# Side-chain swaps in a minibinder against PilO

The starting design was a 74-residue minibinder with three helices, and it had no confidently predicted position on its target. That target was the pilus assembly protein PilO from a Phycisphaerales bacterium, possibly a single domain of it.

Target sequence: MKKQREQVQQYVTQLEKQLPSKAEMAALLSDINQAGLGRSLQFEVFRPGAMVTKEYYAELPITLKVTGRYHDIGAFASDIAFLSRIVTLNNLSIAPGSKDTDVLSMDATARTFRYLDADEVKAQRDAAKRKK

Starting binder: GGSLEALKKALEYQKEYEKAIAEAKKIVEKKGGKKEDPKEDAVEILAEVLKEFPNLSEKQVMMLFLDILALIQQ

All structures and changes in binding were predicted by computer, and none was measured in the lab. Each trial swapped binder residues in the current lead, the best design up to that point.

## Trial 1: Position 39

Swapping lysine 39 to isoleucine, in helix 2, left predicted binding about the same. Trading a positive charge for a branched hydrocarbon did not settle the binder's placement, and the starting design remained the current lead.

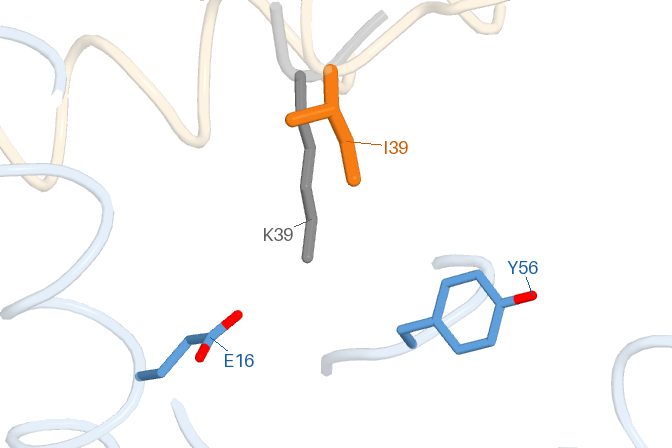
Binder lysine 39 (gray) to isoleucine (orange), with target Glu16 and Tyr56 (blue). Throughout, dashed lines are the polar contacts of just the one model drawn; only those that persist from model to model count as bonds in the text.

## Trial 2: Position 62

Changing methionine 62 to arginine, in helix 3, gave a poorer predicted binder and was dropped. A flexible nonpolar side chain became a charged one, but neither design docked reliably enough for contacts to explain the loss.

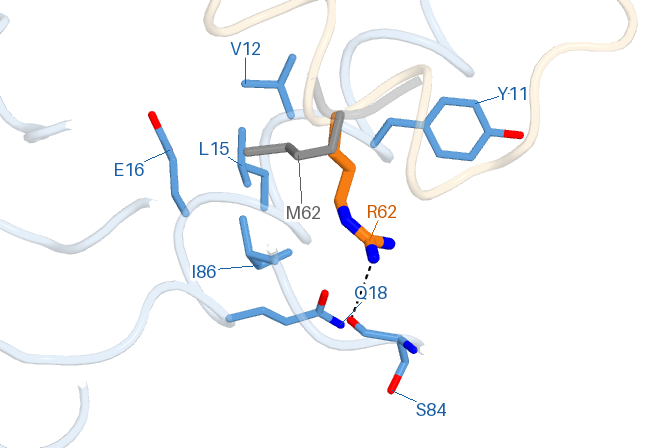
Methionine 62 to arginine, with target Val12, Leu15, Glu16 and Ile86.

## Trial 3: Positions 43 and 67

Together, valine 43 to phenylalanine and aspartate 67 to tyrosine ranked worse than the current lead. The new aromatic rings on helices 2 and 3 yielded no dependable placement, and neither could be blamed individually. Both were discarded.

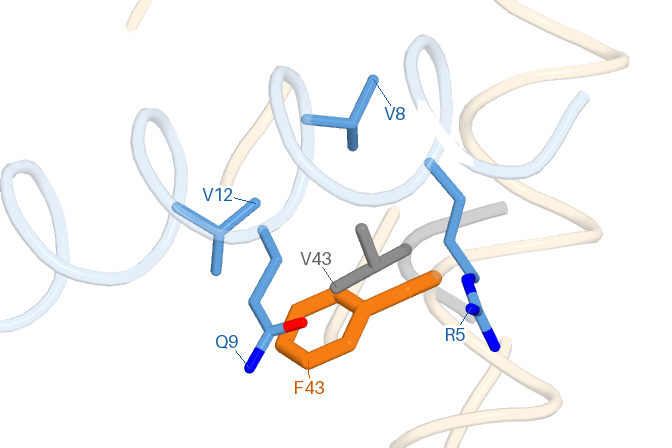
Valine 43 to phenylalanine, with target Arg5, Val8, Gln9 and Val12.

## Trial 4: Position 6

With alanine 6 to glutamate, predicted affinity hardly moved. Adding a negative charge to helix 1 left the docking uncertain, so the alanine stayed.

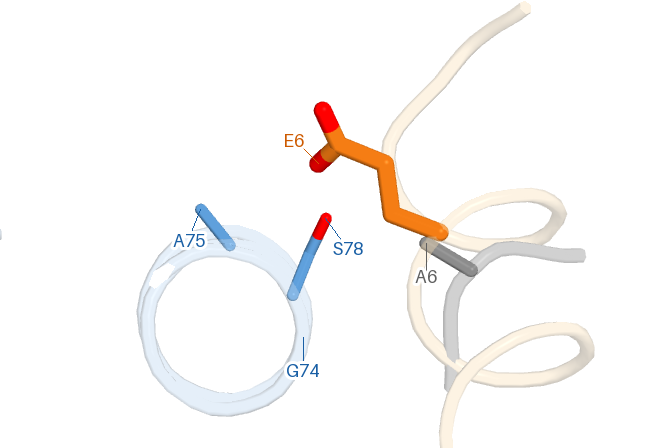
Alanine 6 to glutamate, with target Gly74, Ala75 and Ser78.

## Trial 5: Positions 66 and 70

Leucine 66 to glutamate, paired with alanine 70 to valine, was predicted to weaken binding and was rejected. Helix 3 exchanged a hydrophobic side chain for an acid and gained bulk one turn later. There were no trustworthy contacts to show which mattered.

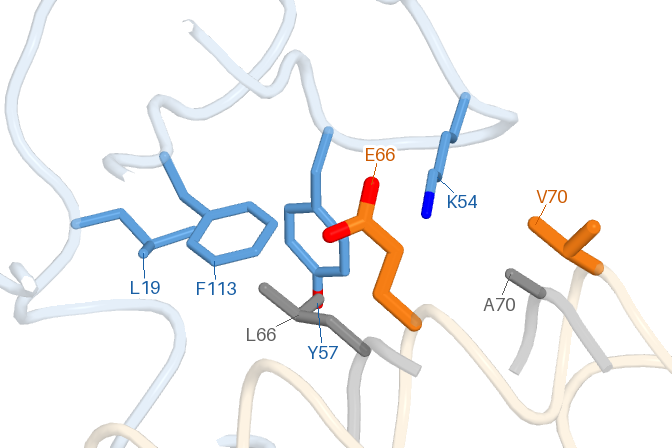
Leucine 66 to glutamate and alanine 70 to valine, with target Leu19, Lys54, Tyr57 and Phe113.

## Trial 6: Positions 59 and 62

The combination of lysine 59 to glutamate and methionine 62 to alanine scored below the current lead and was set aside. It reversed a charge and removed nonpolar surface on helix 3. Either could have hurt, but the binding arrangement was still unresolved.

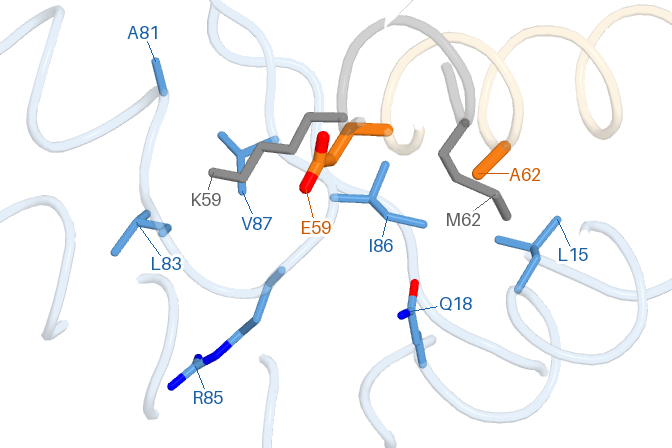
Lysine 59 to glutamate and methionine 62 to alanine, with target Leu15, Ala81, Arg85 and Ile86.

## Trial 7: Positions 3 and 59

Serine 3 to valine and lysine 59 to arginine ranked about level with the current lead. The first made the start of helix 1 more hydrophobic, while the second preserved a positive charge. The binder still found no clear site, and neither swap was kept.

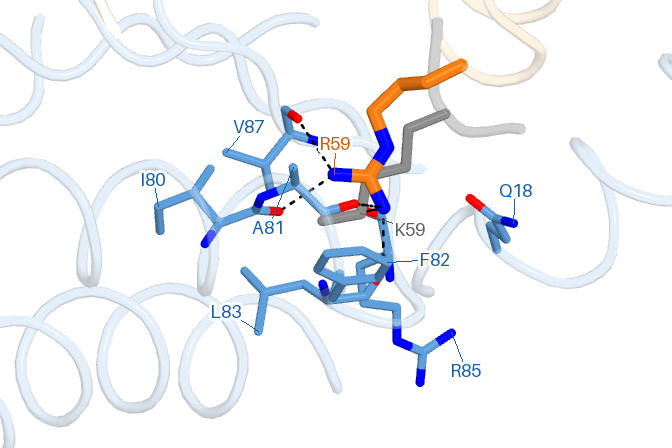
Lysine 59 to arginine, with target Ile80, Ala81, Leu83 and Arg85.

## Trial 8: Position 66

Swapping leucine 66 to phenylalanine made a far better predicted binder, which became the current lead. The design now docked in a defined way, with the new ring on helix 3 against target Leu19, Tyr57, Phe113 and Tyr115. A broad, flat side chain probably filled this largely aromatic patch better than leucine could, anchoring the rest of the binder.

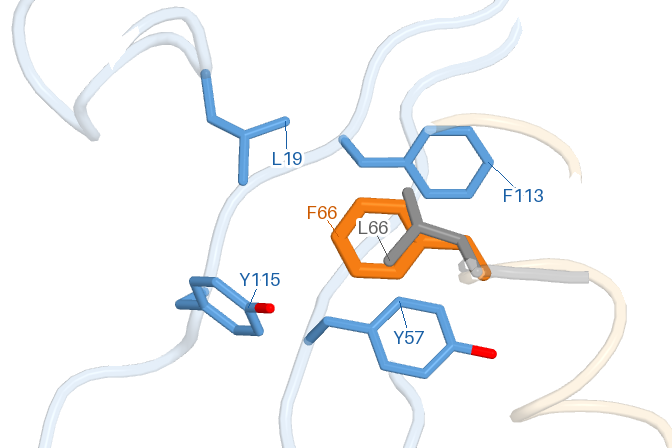
Leucine 66 to phenylalanine, with target Leu19, Tyr57, Phe113 and Tyr115.

## Trial 9: Positions 39 and 46

With lysine 39 to histidine and leucine 46 to valine, predicted affinity decreased sharply. In the current lead, binder Lys39 formed a salt bridge with target Glu16, and binder Leu46 touched target Val8. Histidine is mostly uncharged and valine has less reach, so either contact could have suffered. The defined placement disappeared, and the pair was dropped.

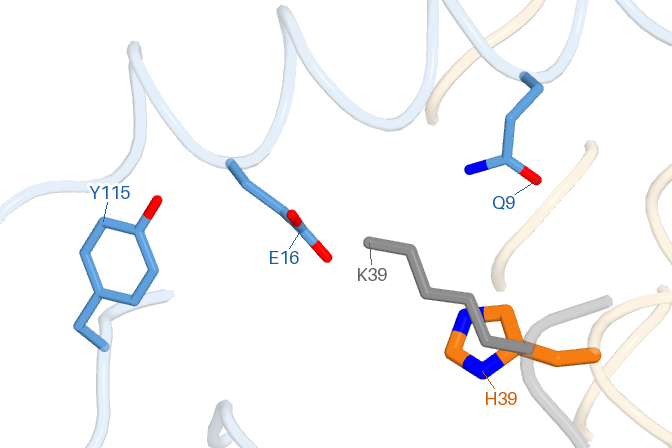
Lysine 39 to histidine, with target Gln9, Glu16 and Tyr115.

## Trial 10: Positions 59 and 67

Lysine 59 to glutamine, together with aspartate 67 to isoleucine, ranked far worse and was rejected. Binder Lys59 had hydrogen-bonded to the backbone of target Ile80, Ala81, Leu83 and Arg85, while lying against Ala81 and Ile86. Backbone carbonyls at a helix end suit lysine's positive tip. Binder Asp67 had formed a salt bridge with target Arg111. With both charges gone the docking became uncertain, though their shares of the loss could not be separated.

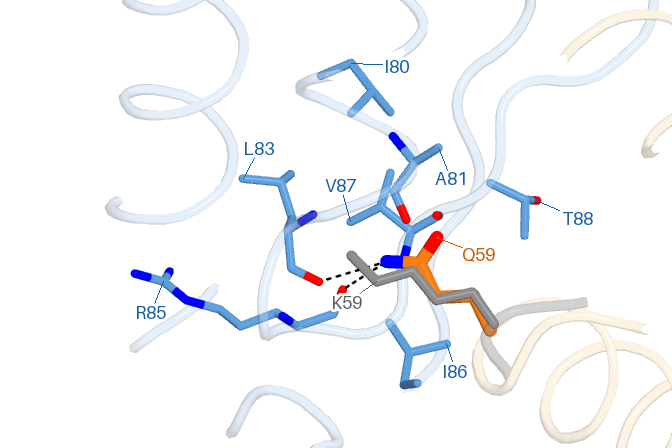
Lysine 59 to glutamine, with target Ile80, Ala81, Leu83, Arg85 and Ile86.

## Trial 11: Position 10

Changing alanine 10 to phenylalanine was predicted to weaken binding. The alanine on helix 1 had only grazed target Leu92, whereas the ring reached Ala77, Leu89 and Leu92. However, binder Gln14 lost its packing against target Asn91 and its hydrogen bonds to the backbone of Asn91 and Leu92. The extra bulk may have displaced this polar attachment, and the alanine was retained.

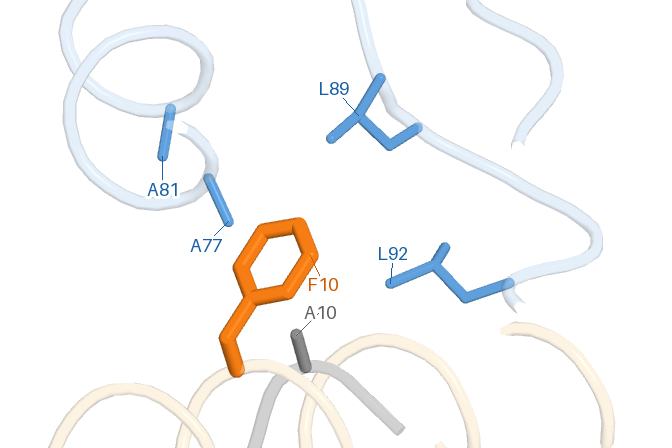
Alanine 10 to phenylalanine, with target Ala77, Ala81, Leu89 and Leu92.

## Trial 12: Positions 39 and 50

Combining lysine 39 to asparagine with leucine 50 to tyrosine gave a much poorer predicted binder, with no reliable placement. Asparagine could not reproduce the salt bridge to target Glu16, and tyrosine may have been too large where leucine had rested on target Val8. Neither explanation was tested alone, and neither swap was carried forward.

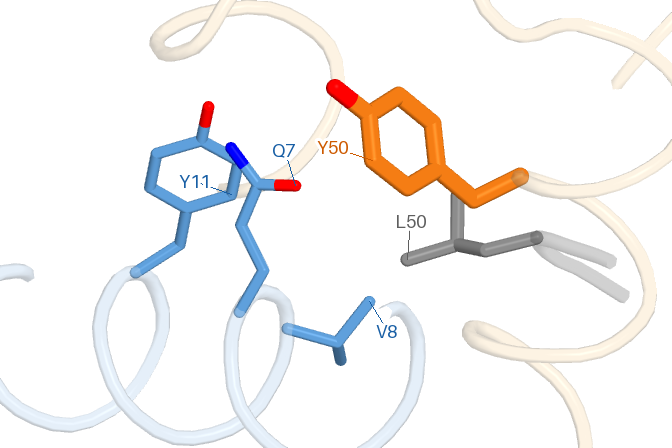
Leucine 50 to tyrosine, with target Gln7, Val8 and Tyr11.

## Trial 13: Position 61

Valine 61 to alanine scored far below the current lead and was discarded. The valine on helix 3 had nestled against Tyr11 and Leu15 of the target's first helix. Removing just two methyl groups cost the design its defined position, which suggested that close hydrophobic filling mattered here.

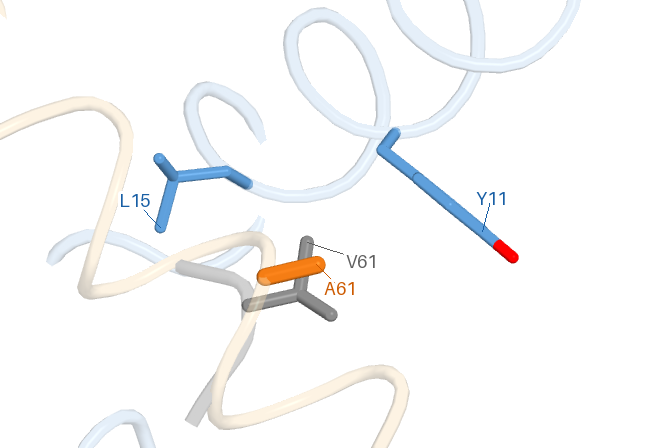
Valine 61 to alanine, with target Tyr11 and Leu15.

## Trial 14: Positions 4 and 65

Predicted affinity increased with leucine 4 to glutamate and phenylalanine 65 to histidine, and both entered the current lead. These more polar side chains kept their predecessors' partners, with binder Glu4 against target Tyr70 and binder His65 against target Val12. Elsewhere, binder Leu69 gained contact with target Tyr56, and the salt bridge from binder Lys39 to target Glu16 was lost. The contacts did not clearly explain the gain, but that bridge appeared dispensable.

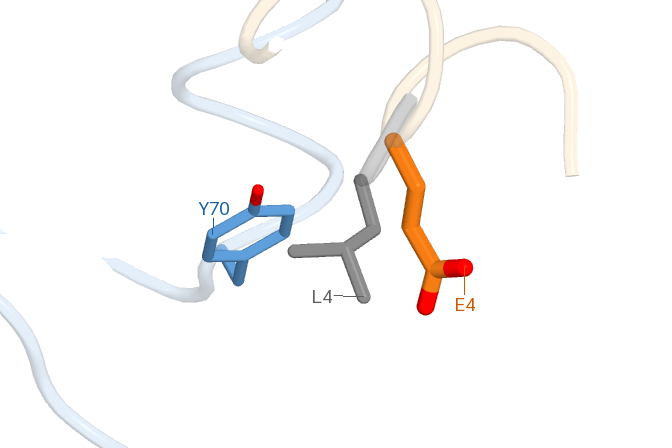
Leucine 4 to glutamate, with target Tyr70.

## Trial 15: Positions 14 and 43

Glutamine 14 to glutamate and valine 43 to isoleucine were together predicted to strengthen binding, giving a new current lead. Binder Glu14 kept hydrogen bonds to the backbone of target Asn91 and Leu92, while its packing shifted from those two residues to Asn90 and Asn91. On helix 2, isoleucine extended the valine's contacts with target Val8 and Gln9 to include Arg5 and Val12.

Binder Glu58 also gained a hydrogen bond to target Gln18, while binder Leu69 left target Tyr56. Fuller coverage of the target's first helix was a plausible cause, but neither swap could be credited alone.

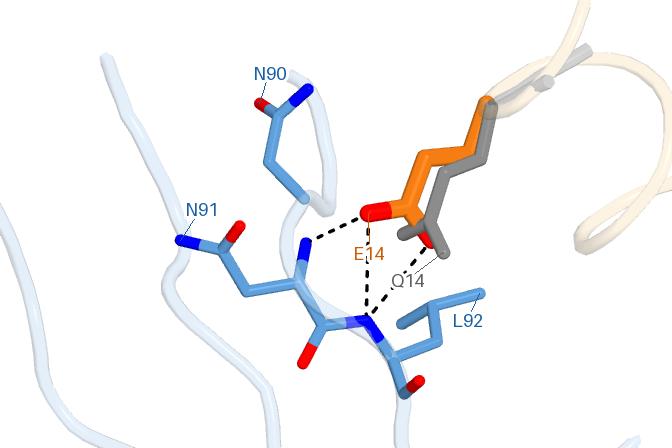
Glutamine 14 to glutamate, with target Asn90, Asn91 and Leu92.

## Trial 16: Positions 3 and 73

Serine 3 to proline with glutamine 73 to glutamate made little difference to predicted binding. Proline kept the serine's contact with target His71 and added Gly74 and Ala75. Glutamate just brushed target Tyr56, where glutamine had had no consistent partner. These peripheral contacts brought no evident benefit, and the current lead stood.

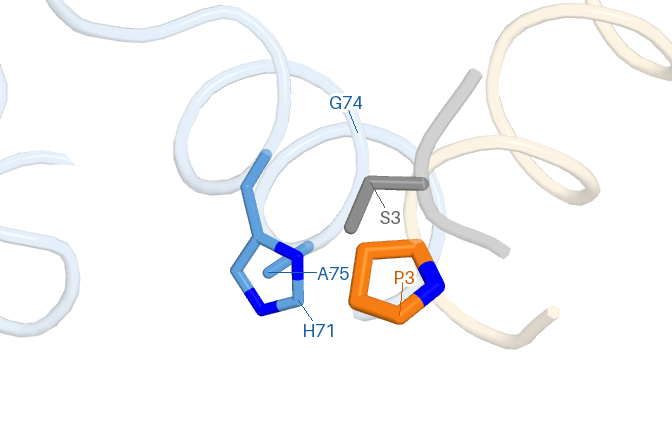
Serine 3 to proline, with target His71, Gly74 and Ala75.

## The final design

The best design came from trial 15. It carried leucine 4 to glutamate, glutamine 14 to glutamate, valine 43 to isoleucine, phenylalanine 65 to histidine and leucine 66 to phenylalanine. It ranked far better than the start and had a confidently predicted interface.

Final binder: GGSEEALKKALEYEKEYEKAIAEAKKIVEKKGGKKEDPKEDAIEILAEVLKEFPNLSEKQVMMLHFDILALIQQ

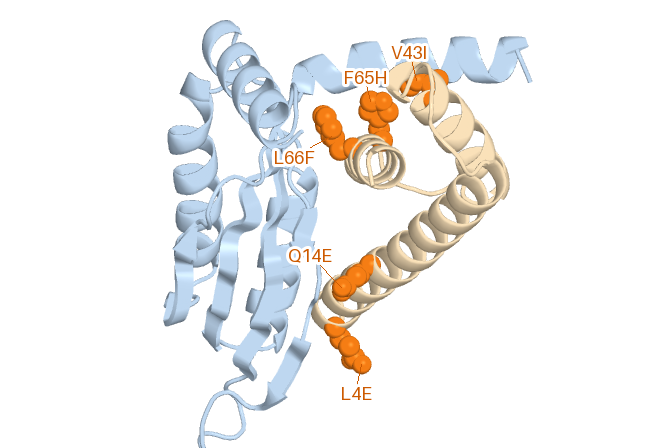
The final complex, with the target pale blue, the binder pale orange and side chains that differ from the start as orange spheres.

## What this target wants

The predictions favored a hydrophobic center on binder helix 3. Single swaps gave the clearest support to an aromatic ring at 66, facing target Leu19, Tyr57, Phe113 and Tyr115, and to valine over alanine at 61, facing target Tyr11 and Leu15. Binder Met62 and Met63 added broad packing, with the former mainly on the target's first helix and the latter around target Ile86 and Phe113.

Around this center, the favored design used aliphatic side chains at binder positions 43, 46 and 50 to cover target Val8, and leucines at 7 and 11 against target Ile73 and Leu92 respectively. Its main polar attachments were binder Lys59 to the backbone around target Ala81, binder Asp67 to target Arg111, and binder Glu14 to the backbone of target Asn91 and Leu92. Binder positions 4 and 65 accepted polar side chains.

The predictions argued against shrinking binder position 61, placing a bulky ring at 10, or removing the charges at 59 and 67 together. Added contact was not enough when it lay at the periphery or came at the expense of existing hydrogen bonds.